How does a helix grip a surface where nonpolar side chains lie among exposed backbone and polar groups? That is the problem posed by our target, the Activator of Hsp90 ATPase homologue 1/2-like C-terminal domain-containing protein. Its site combines strands, loops and helices, and any polar group that a binder buries there must give up contact with water.

The target sequence is: MQFSQTPHEPTVLIERTFDFPRDVVFDAWTNPDLLARWFAPRGCTLRFARIDVRPGGGFHSCIHNPQFGDCWTIGVYREVVRPERLAFTLRIADANGNPVSSESQGHDRDWPEETLVSITFTERSGRTLVRLEQNVSEALARRTGAHPSWLQMLDALGEELARGAKH

The starting binder, a helical miniprotein of 74 residues, is: MLEELRERFYEALKRIFREAGSEDLSRYFWLFIFAAVLLEHELEEKAPTESDEGLEEILEEHIEDAREYVRERQ

Predicted starting complex, target first:
């Protein structure tokens, strides 16, 4: 018997080390101009209709793909503790910022309507360990493509950080 | 080779979407985005050791999976 949404099933946990100081890596997650450069699946672009990066602040964003169109997301920042902790909710929305069901825009029917993404940033020897958690089944995220999508985006973050260091 | 396989997959996804006939394109957004991510992930893992024929089989499997998934939602 497979379990996909039980209290004992592992949830998404990704750890990545970046060769940059913690404040640099944290700022790439919280500065909207930087965030827009890497925080989208490959082949997609991200723009914000609004974003307020502070505890209780909200965001409304559009992920655009030239072949498949637009998907809108909304969320709320739960923690913004520079440079060590960040947490925000994610939901699928329409262009007006109203929540819509995840399934209505192609997510698996077992995908939660809302998830919490929690990130900690730990500096070790001038490098930053990013620990990312999302309260959804890891097996579901791997099977659907959401987990490798995180990996793709974290690779893009590393590339963006490297570009910034050369300037 | 990998770029060609990716482009062929995107063309196949567009055909699958067109054949589904939906006026509401957003119904399939994450299905297609994540299907592309799954293919790219497997191709990147397998390409160093897989034959060209094996990579073609991987592509065709992902196309068929996407087709079946869309059919189940009609």
């Amino acid at each position: 018997m497979q379990f996909s949404q039980t209290p004992h099933e592992p949830t998404v946990l990704i750890e990545r080390t970046f060769d940059f100081p913690r404040d640099v890596v944290f700022d790439a997650w919280t500065n909207p101009d930087l965030l827009a450069r890497w925080f989208a699946p490959r082949g997609c672009t991200l723009r914000f209709a609004r974003i307020d990066v502070r505890p209780g602040g909200g965001f409304h964003s559009c992920i655009h793909n030239p072949q498949f169109g637009d998907c809108w997301t909304i969320g709320v920042y739960r923690e913004v503790v520079r440079p060590e902790r960040l947490a925000f909710t994610l939901r699928i929305a329409d262009a007006n910022g109203n929540p819509v069901s995840s399934e209505s825009q192609g997510h698996d029917r077992d995908w939660p309507e809302e998830t919490l993404v929690s990130i900690t940033f730990t500096e070790r020897s001038g490098r930053t360990l990013v620990r990312l958690e999302q309260n959804v089944s890891e097996a579901l995220a791997r099977r659907t493509g959401a987990h490798p999508s995180w990996l793709q985006m974290l690779d893009a973050l590393g590339e963006e950080l490297a570009r910034g260091a050369k300037h | 080779m990998l770029e060609e396989l990716r482009e062929r997959f995107y063309e196949a996804l567009k055909r699958i979407f067109r054949e589904a006939g939906s006026e509401d394109l957003s119904r399939y957004f994450w299905l297609f985005i994540f299907a592309a991510v799954l293919l790219e992930h497997e191709l990147e893992e397998k390409a160093p050791t897989e034959s060209d024929e094996g990579l073609e089989e991987i592509l065709e499997e992902h196309i068929e999976d996407a087709r079946e998934y869309v059919r189940e939602r009609q």

All structures and binding effects here are model predictions, so experiments might tell a different story. Each design is made from, and compared with, the best so far, called the baseline. Substitutions are always in the binder.

We begin with L13F in helix 1, where leucine rests against target F68. The predicted binding outlook is neutral. Phenylalanine meets the same partner, and an aromatic ring apparently offers it little that leucine does not.

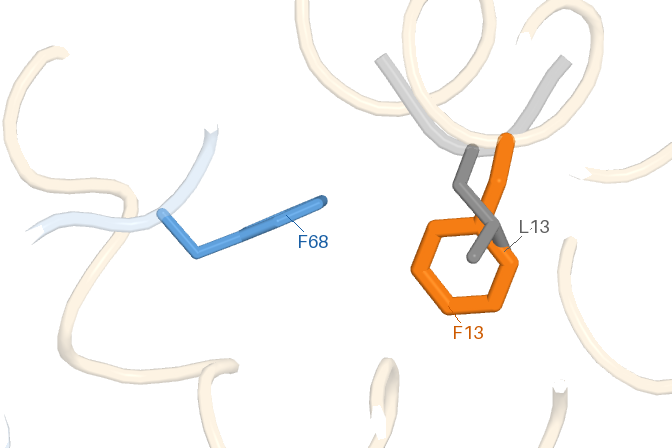
L13F beside target F68, with the old side chain in gray, the new one in orange and the target in blue. The close-ups each come from a single predicted structure, whose polar contacts are dashed; the description keeps to bonds found in a majority of the models.

F29H changes a helix 2 phenylalanine that lies across target I63, N65, F68, G69, D70 and C71. The variant is modelled to be about as good a binder as the baseline. Histidine hydrogen bonds to the backbone of target F68 and D70, which may compensate for the lost packing.

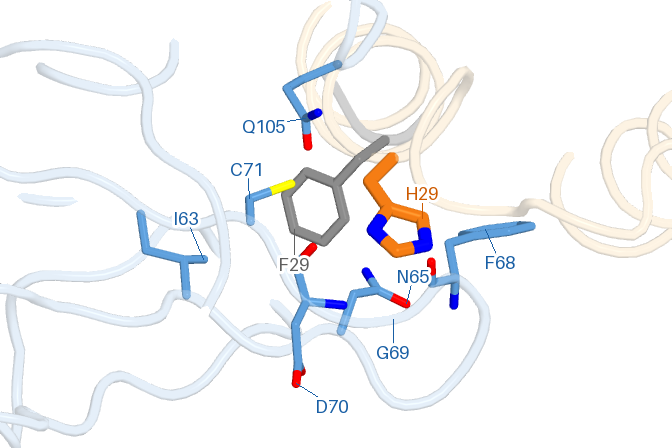
F29H among target I63, N65, F68, D70 and C71.

L13W puts tryptophan in place of the leucine that touches target F68. With it, predicted binding stays essentially unchanged. The tryptophan finds no lasting partner on the target, while binder F17 now reaches target F68, suggesting that the contact from position 13 is replaceable.

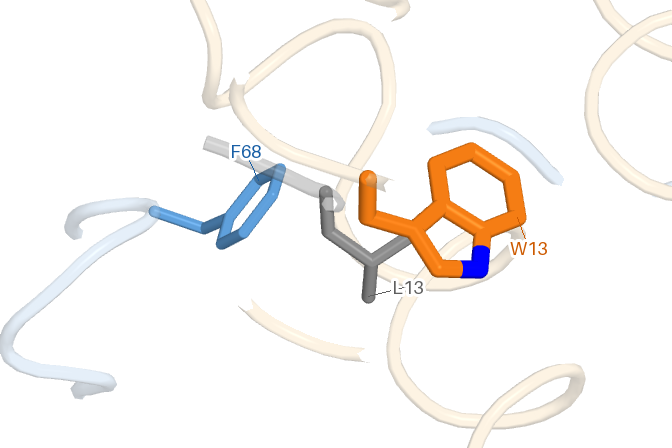
L13W and target F68.

S26Q/L38N alters a serine that grazes target S104, Q105 and G106, and a leucine that covers target T144 and G145. The pair is predicted to preserve affinity. Binder Q26 hydrogen bonds to target Q105 and the D70 backbone, and binder N38 to the backbone of target R143. These bonds may only repay the costs of shedding water and losing packing, though the individual effects cannot be separated.

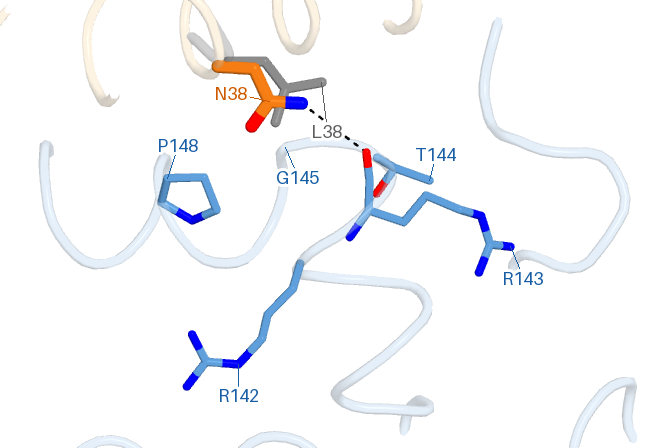
L38N near target R142, R143, T144, G145 and P148.

F29H/F34T replaces both the ring beside target F68 and C71 and another that sits against target H107, T144, G145, A146 and S149. In the modelled complex, this design binds less favorably than the baseline. Binder H29 still engages target D70 and C71, but T34 only brushes target T144. Since F29H alone is tolerated, losing the ring at 34 is the likelier cause.

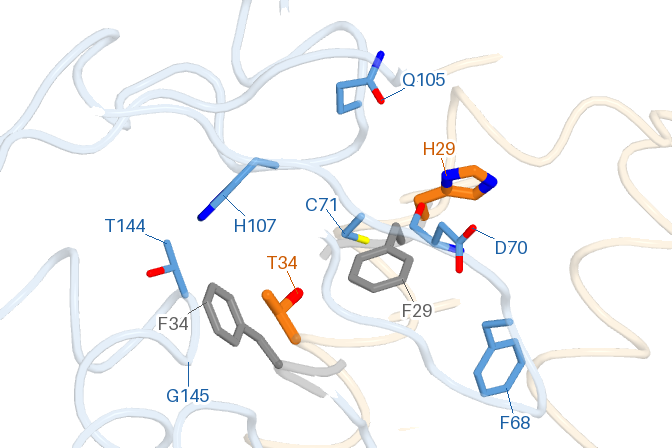
F29H/F34T with target F68, D70, C71, H107, T144 and G145.

W30Q/L38Q changes the leucine over target T144 and G145, along with a tryptophan surrounded by target P41, I63, C71, I92, Q105, G106 and H107. Predicted binding deteriorates. Binder Q30 no longer reaches target P41, I63 or G106, while Q38 keeps target G145 and bonds to the R142 backbone. Reduced nonpolar burial is a plausible reason, but neither substitution can be singled out.

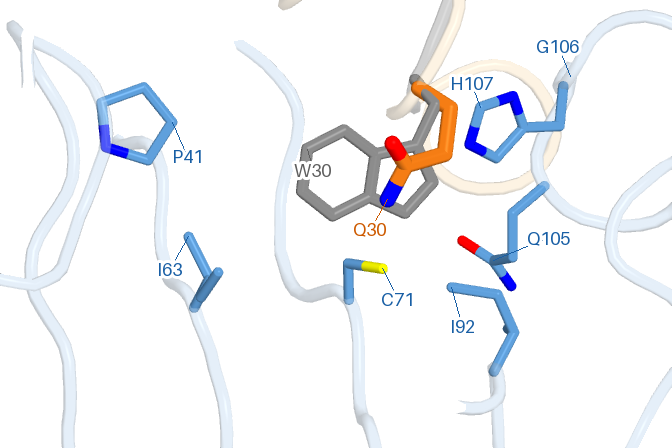
W30Q among target P41, I63, C71, I92, Q105 and H107.

F17A/E40S shortens a helix 1 phenylalanine with no persistent target contact and a helix 2 glutamate that hydrogen bonds to target Q152. The computed outlook is positive, and this design becomes the baseline. Binder A17 stays clear of the target, and S40 only skims target R42. Elsewhere, binder S26 gains a backbone hydrogen bond with target F68, which binder I33 now touches too, while W30 loses target G106. The helix may seat a little differently, though we cannot say which substitution is responsible.

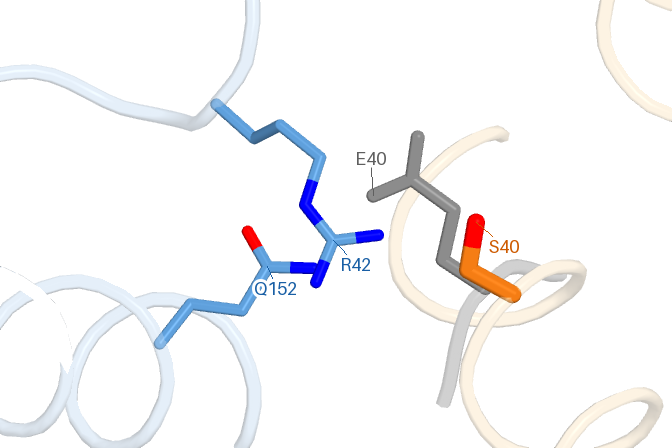
E40S with target R42 and Q152.

On this new baseline, I33F enlarges a helix 2 residue nestled against target P41, C44, N65 and F68. The variant is predicted to be a far worse binder. Phenylalanine keeps only target P41 and C44. Both side chains are hydrophobic, so shape is the likely issue: a broad, rigid ring may not fit where branched isoleucine does.

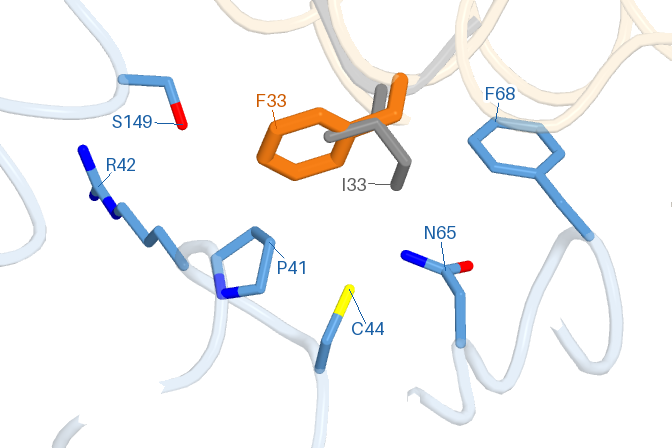
I33F among target P41, C44, N65 and F68.

R6Y removes a helix 1 arginine whose positive charge lies close to that of target R42. With this substitution, binding is expected to weaken greatly. The variant cannot be placed reliably on the target, so contacts do not explain the result. Removing an apparent repulsion evidently does not guarantee a gain.

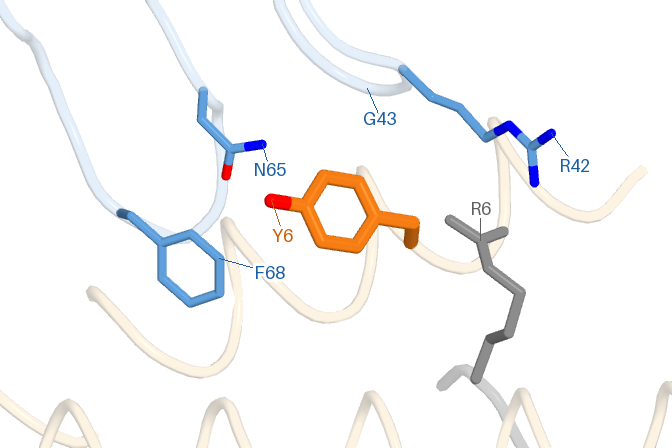
R6Y laid onto the baseline's pose, near target R42, G43, N65 and F68.

R6Q/F29D changes that same arginine and the phenylalanine spanning target I63, N65 and F68 through C71. It is predicted to reduce affinity. Binder Q6 has no stable target partner, and D29 touches only target C71. A short carboxylate probably covers this patch poorly and is costly to desolvate, although the change at position 6 may also contribute.

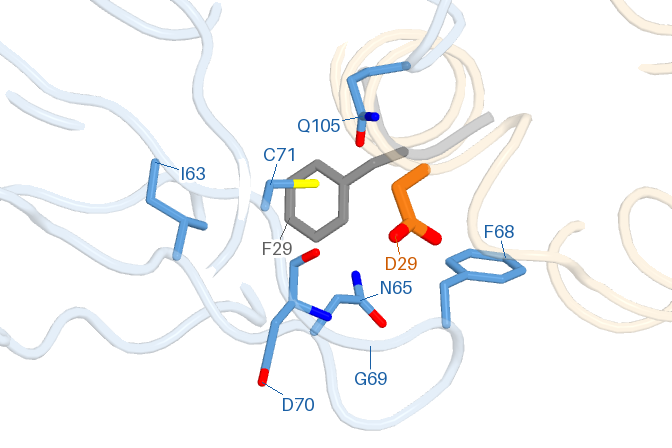
F29D with target I63, N65, F68, D70 and C71.

W30I replaces the tryptophan that, in this baseline, contacts target P41, I63, C71, Q105 and H107. In the computed complex, the variant binds about as favorably as the baseline, which we keep. Isoleucine lies against target C71, I92, Q105 and H107 and retains the backbone hydrogen bond to Q105. Glutamine reaches those same residues in W30Q/L38Q, hinting that nonpolar character matters more here than the list of neighbors.

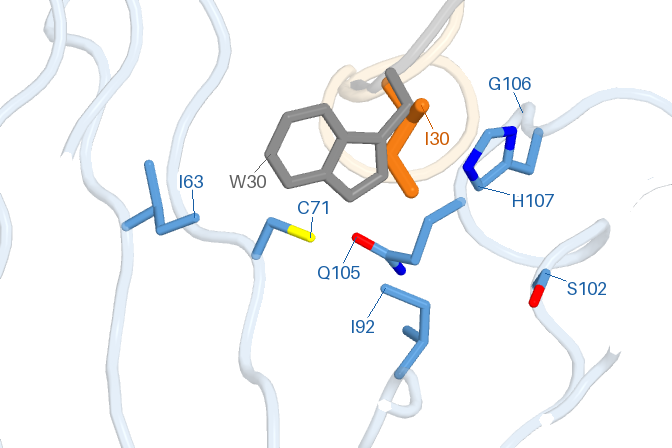
W30I among target I63, C71, I92, Q105 and H107.

Farther along helix 2, V37H changes a valine that faces target P148, S149 and Q152. Modelled binding deteriorates. Histidine reaches toward target P41 and R42, hydrogen bonding to the R42 backbone and to S149, but gives up P148 and Q152. The new bonds apparently do not pay for fitting a larger, more polar group into this space.

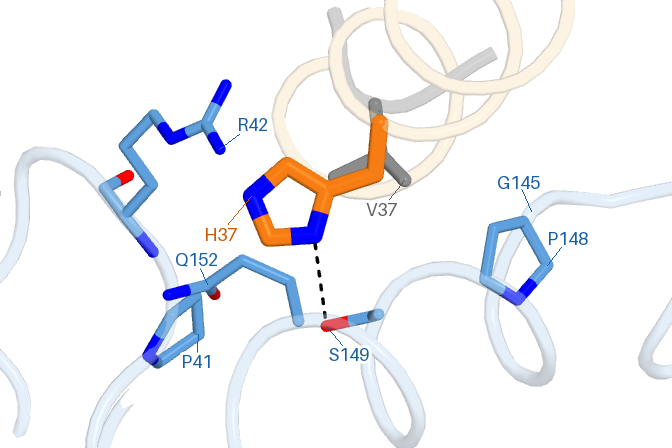
V37H with target P41, R42, P148, S149 and Q152.

F34A removes the ring that covers target H107, T144, G145, A146 and S149. The predicted outlook is strongly negative. Alanine scarcely reaches target T144, and binder L38 loses its own contact with that residue. This single substitution supports our reading of F29H/F34T: the ring seems to fill a space that small side chains leave empty.

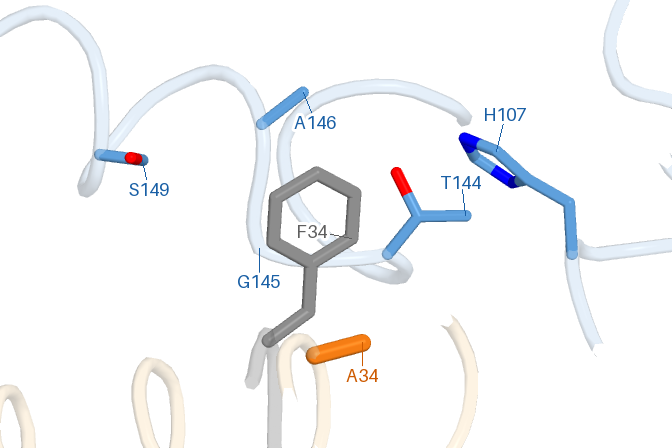
F34A with target H107, T144, G145, A146 and S149.

W30D puts an acid where tryptophan meets target P41, I63, C71, Q105 and H107. This variant is computed to be a much worse binder than the baseline. Aspartate hydrogen bonds to target H107 and keeps the backbone bond to Q105, but leaves the nonpolar partners, and binder L31 loses its backbone bond to target G106. That bond also disappears in the tolerated W30I, so charge in a largely nonpolar pocket is the more convincing explanation.

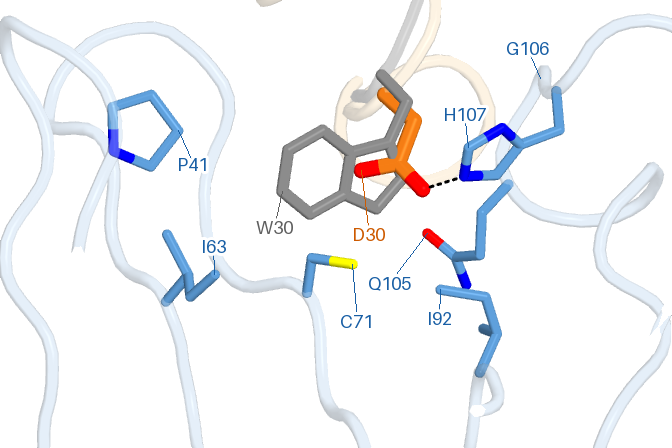
W30D among target P41, I63, C71, I92, Q105 and H107.

L25R changes a leucine early in helix 2 that leans on target F68. When it is applied, predicted binding weakens. Arginine still touches target F68 and adds a hydrogen bond to the Q67 backbone, so the contacts alone do not account for the loss.

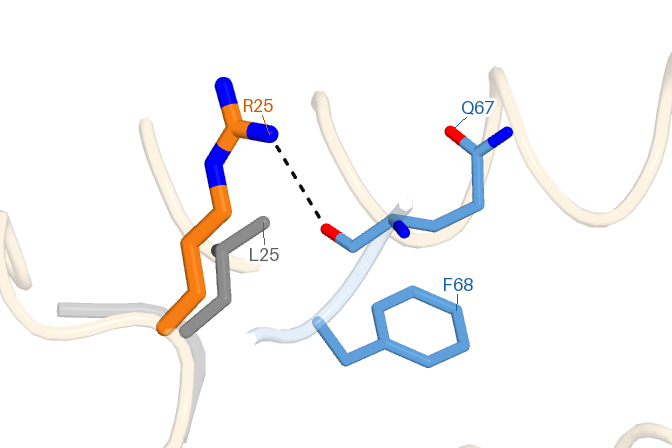
L25R beside target Q67 and F68.

V37A trims the valine lying against target P148, S149 and Q152. It is predicted to enhance affinity, and it joins F17A/E40S in the baseline. Alanine still touches target P148 and S149, and its backbone now hydrogen bonds to Q152. In helix 3, binder Y69 gains a bond to target D108. Taken with V37H, this suggests that a small side chain lets the helix settle closer.

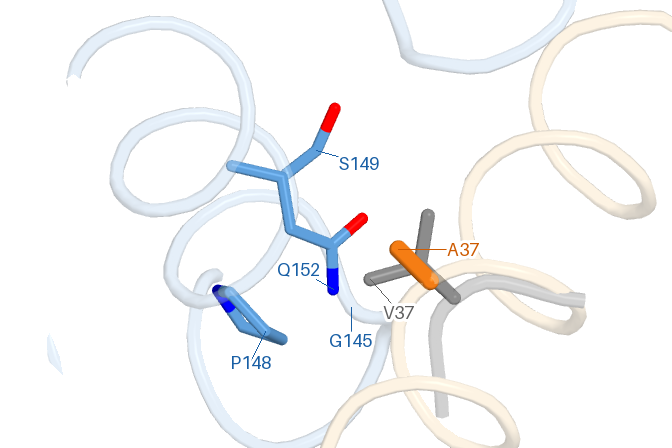
V37A with target G145, P148, S149 and Q152.

L38V shortens the neighboring leucine, which rests on target T144 and G145. In the model, it binds less favorably than the new baseline. Valine makes only glancing contact with that region, and the backbone bond from binder A37 to target Q152 disappears. Valine probably lacks leucine's reach, and it cannot offer the hydrogen bond that asparagine makes in S26Q/L38N.

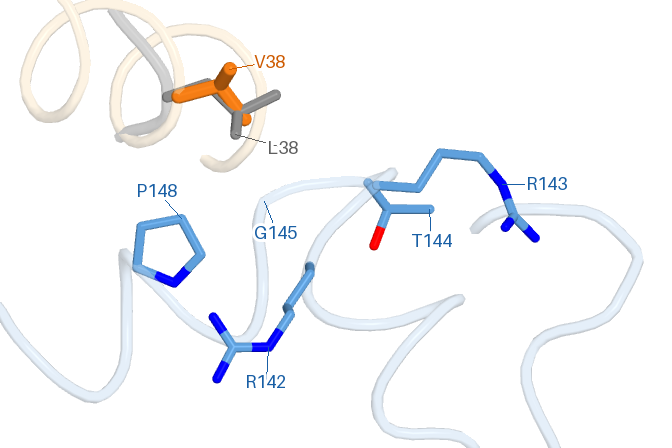
L38V near target R142, R143, T144, G145 and P148.

F29L/L31I changes the ring across target I63, N65 and F68 through C71, and a leucine that touches target G106 and shares a backbone hydrogen bond with it. Predicted binding deteriorates sharply. Binder L29 keeps only target F68 and C71, I31 touches target G106 without the bond, and binder I33 loses target N65 and F68. Either the missing flat ring or the new branch close to the helix backbone could be responsible, or both.

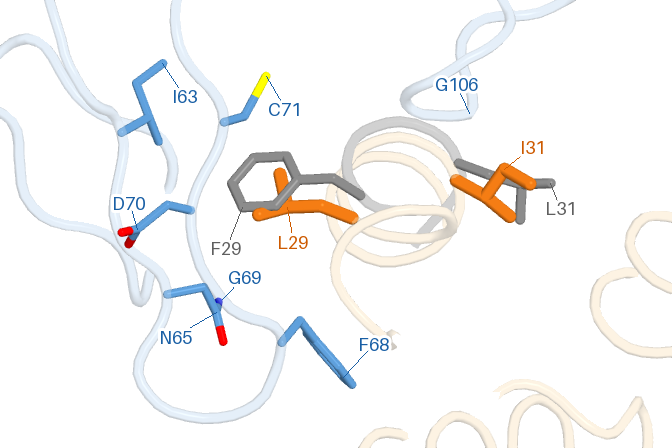
F29L/L31I with target I63, N65, F68, C71 and G106.

The best design of the series is therefore F17A/V37A/E40S. It is predicted to bind far better than the start, and its interface is modelled with confidence.

Its sequence is: MLEELRERFYEALKRIAREAGSEDLSRYFWLFIFAAALLSHELEEKAPTESDEGLEEILEEHIEDAREYVRERQ

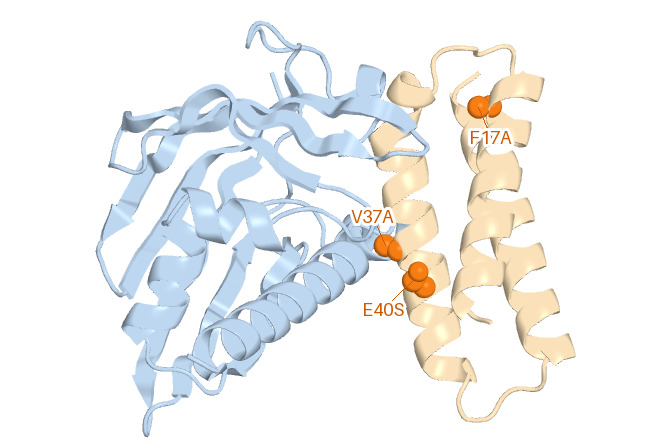
The whole final complex, with the target in pale blue, the binder in pale orange and the side chains that differ from the start as orange spheres.

What does this target want from a binder? The predictions favor an interface carried by helix 2, through positions 29, 30, 33, 34, 37 and 38, with backbone hydrogen bonds to target Q105 and G106. Binder position 29 suits a flat ring, either phenylalanine or histidine. Position 30 suits a substantial nonpolar side chain, either tryptophan or isoleucine. Among the residues compared, isoleucine is favored at 33, phenylalanine at 34 and little alanine at 37. Leucine serves at 38, with asparagine tolerated alongside S26Q. Alanine at 17 and serine at 40 are favored as a pair, while position 13 accepts several large hydrophobic residues.

The predictions argue against aspartate at binder position 30 and probably at 29, bulky rings at 33 or 37, small residues at 34, valine at 38, arginine at 25, tyrosine at 6 and the F29L/L31I combination. Overall, they favor side chains that match the size and shape of each patch, and a new hydrogen bond is not by itself a reason to expect tighter binding.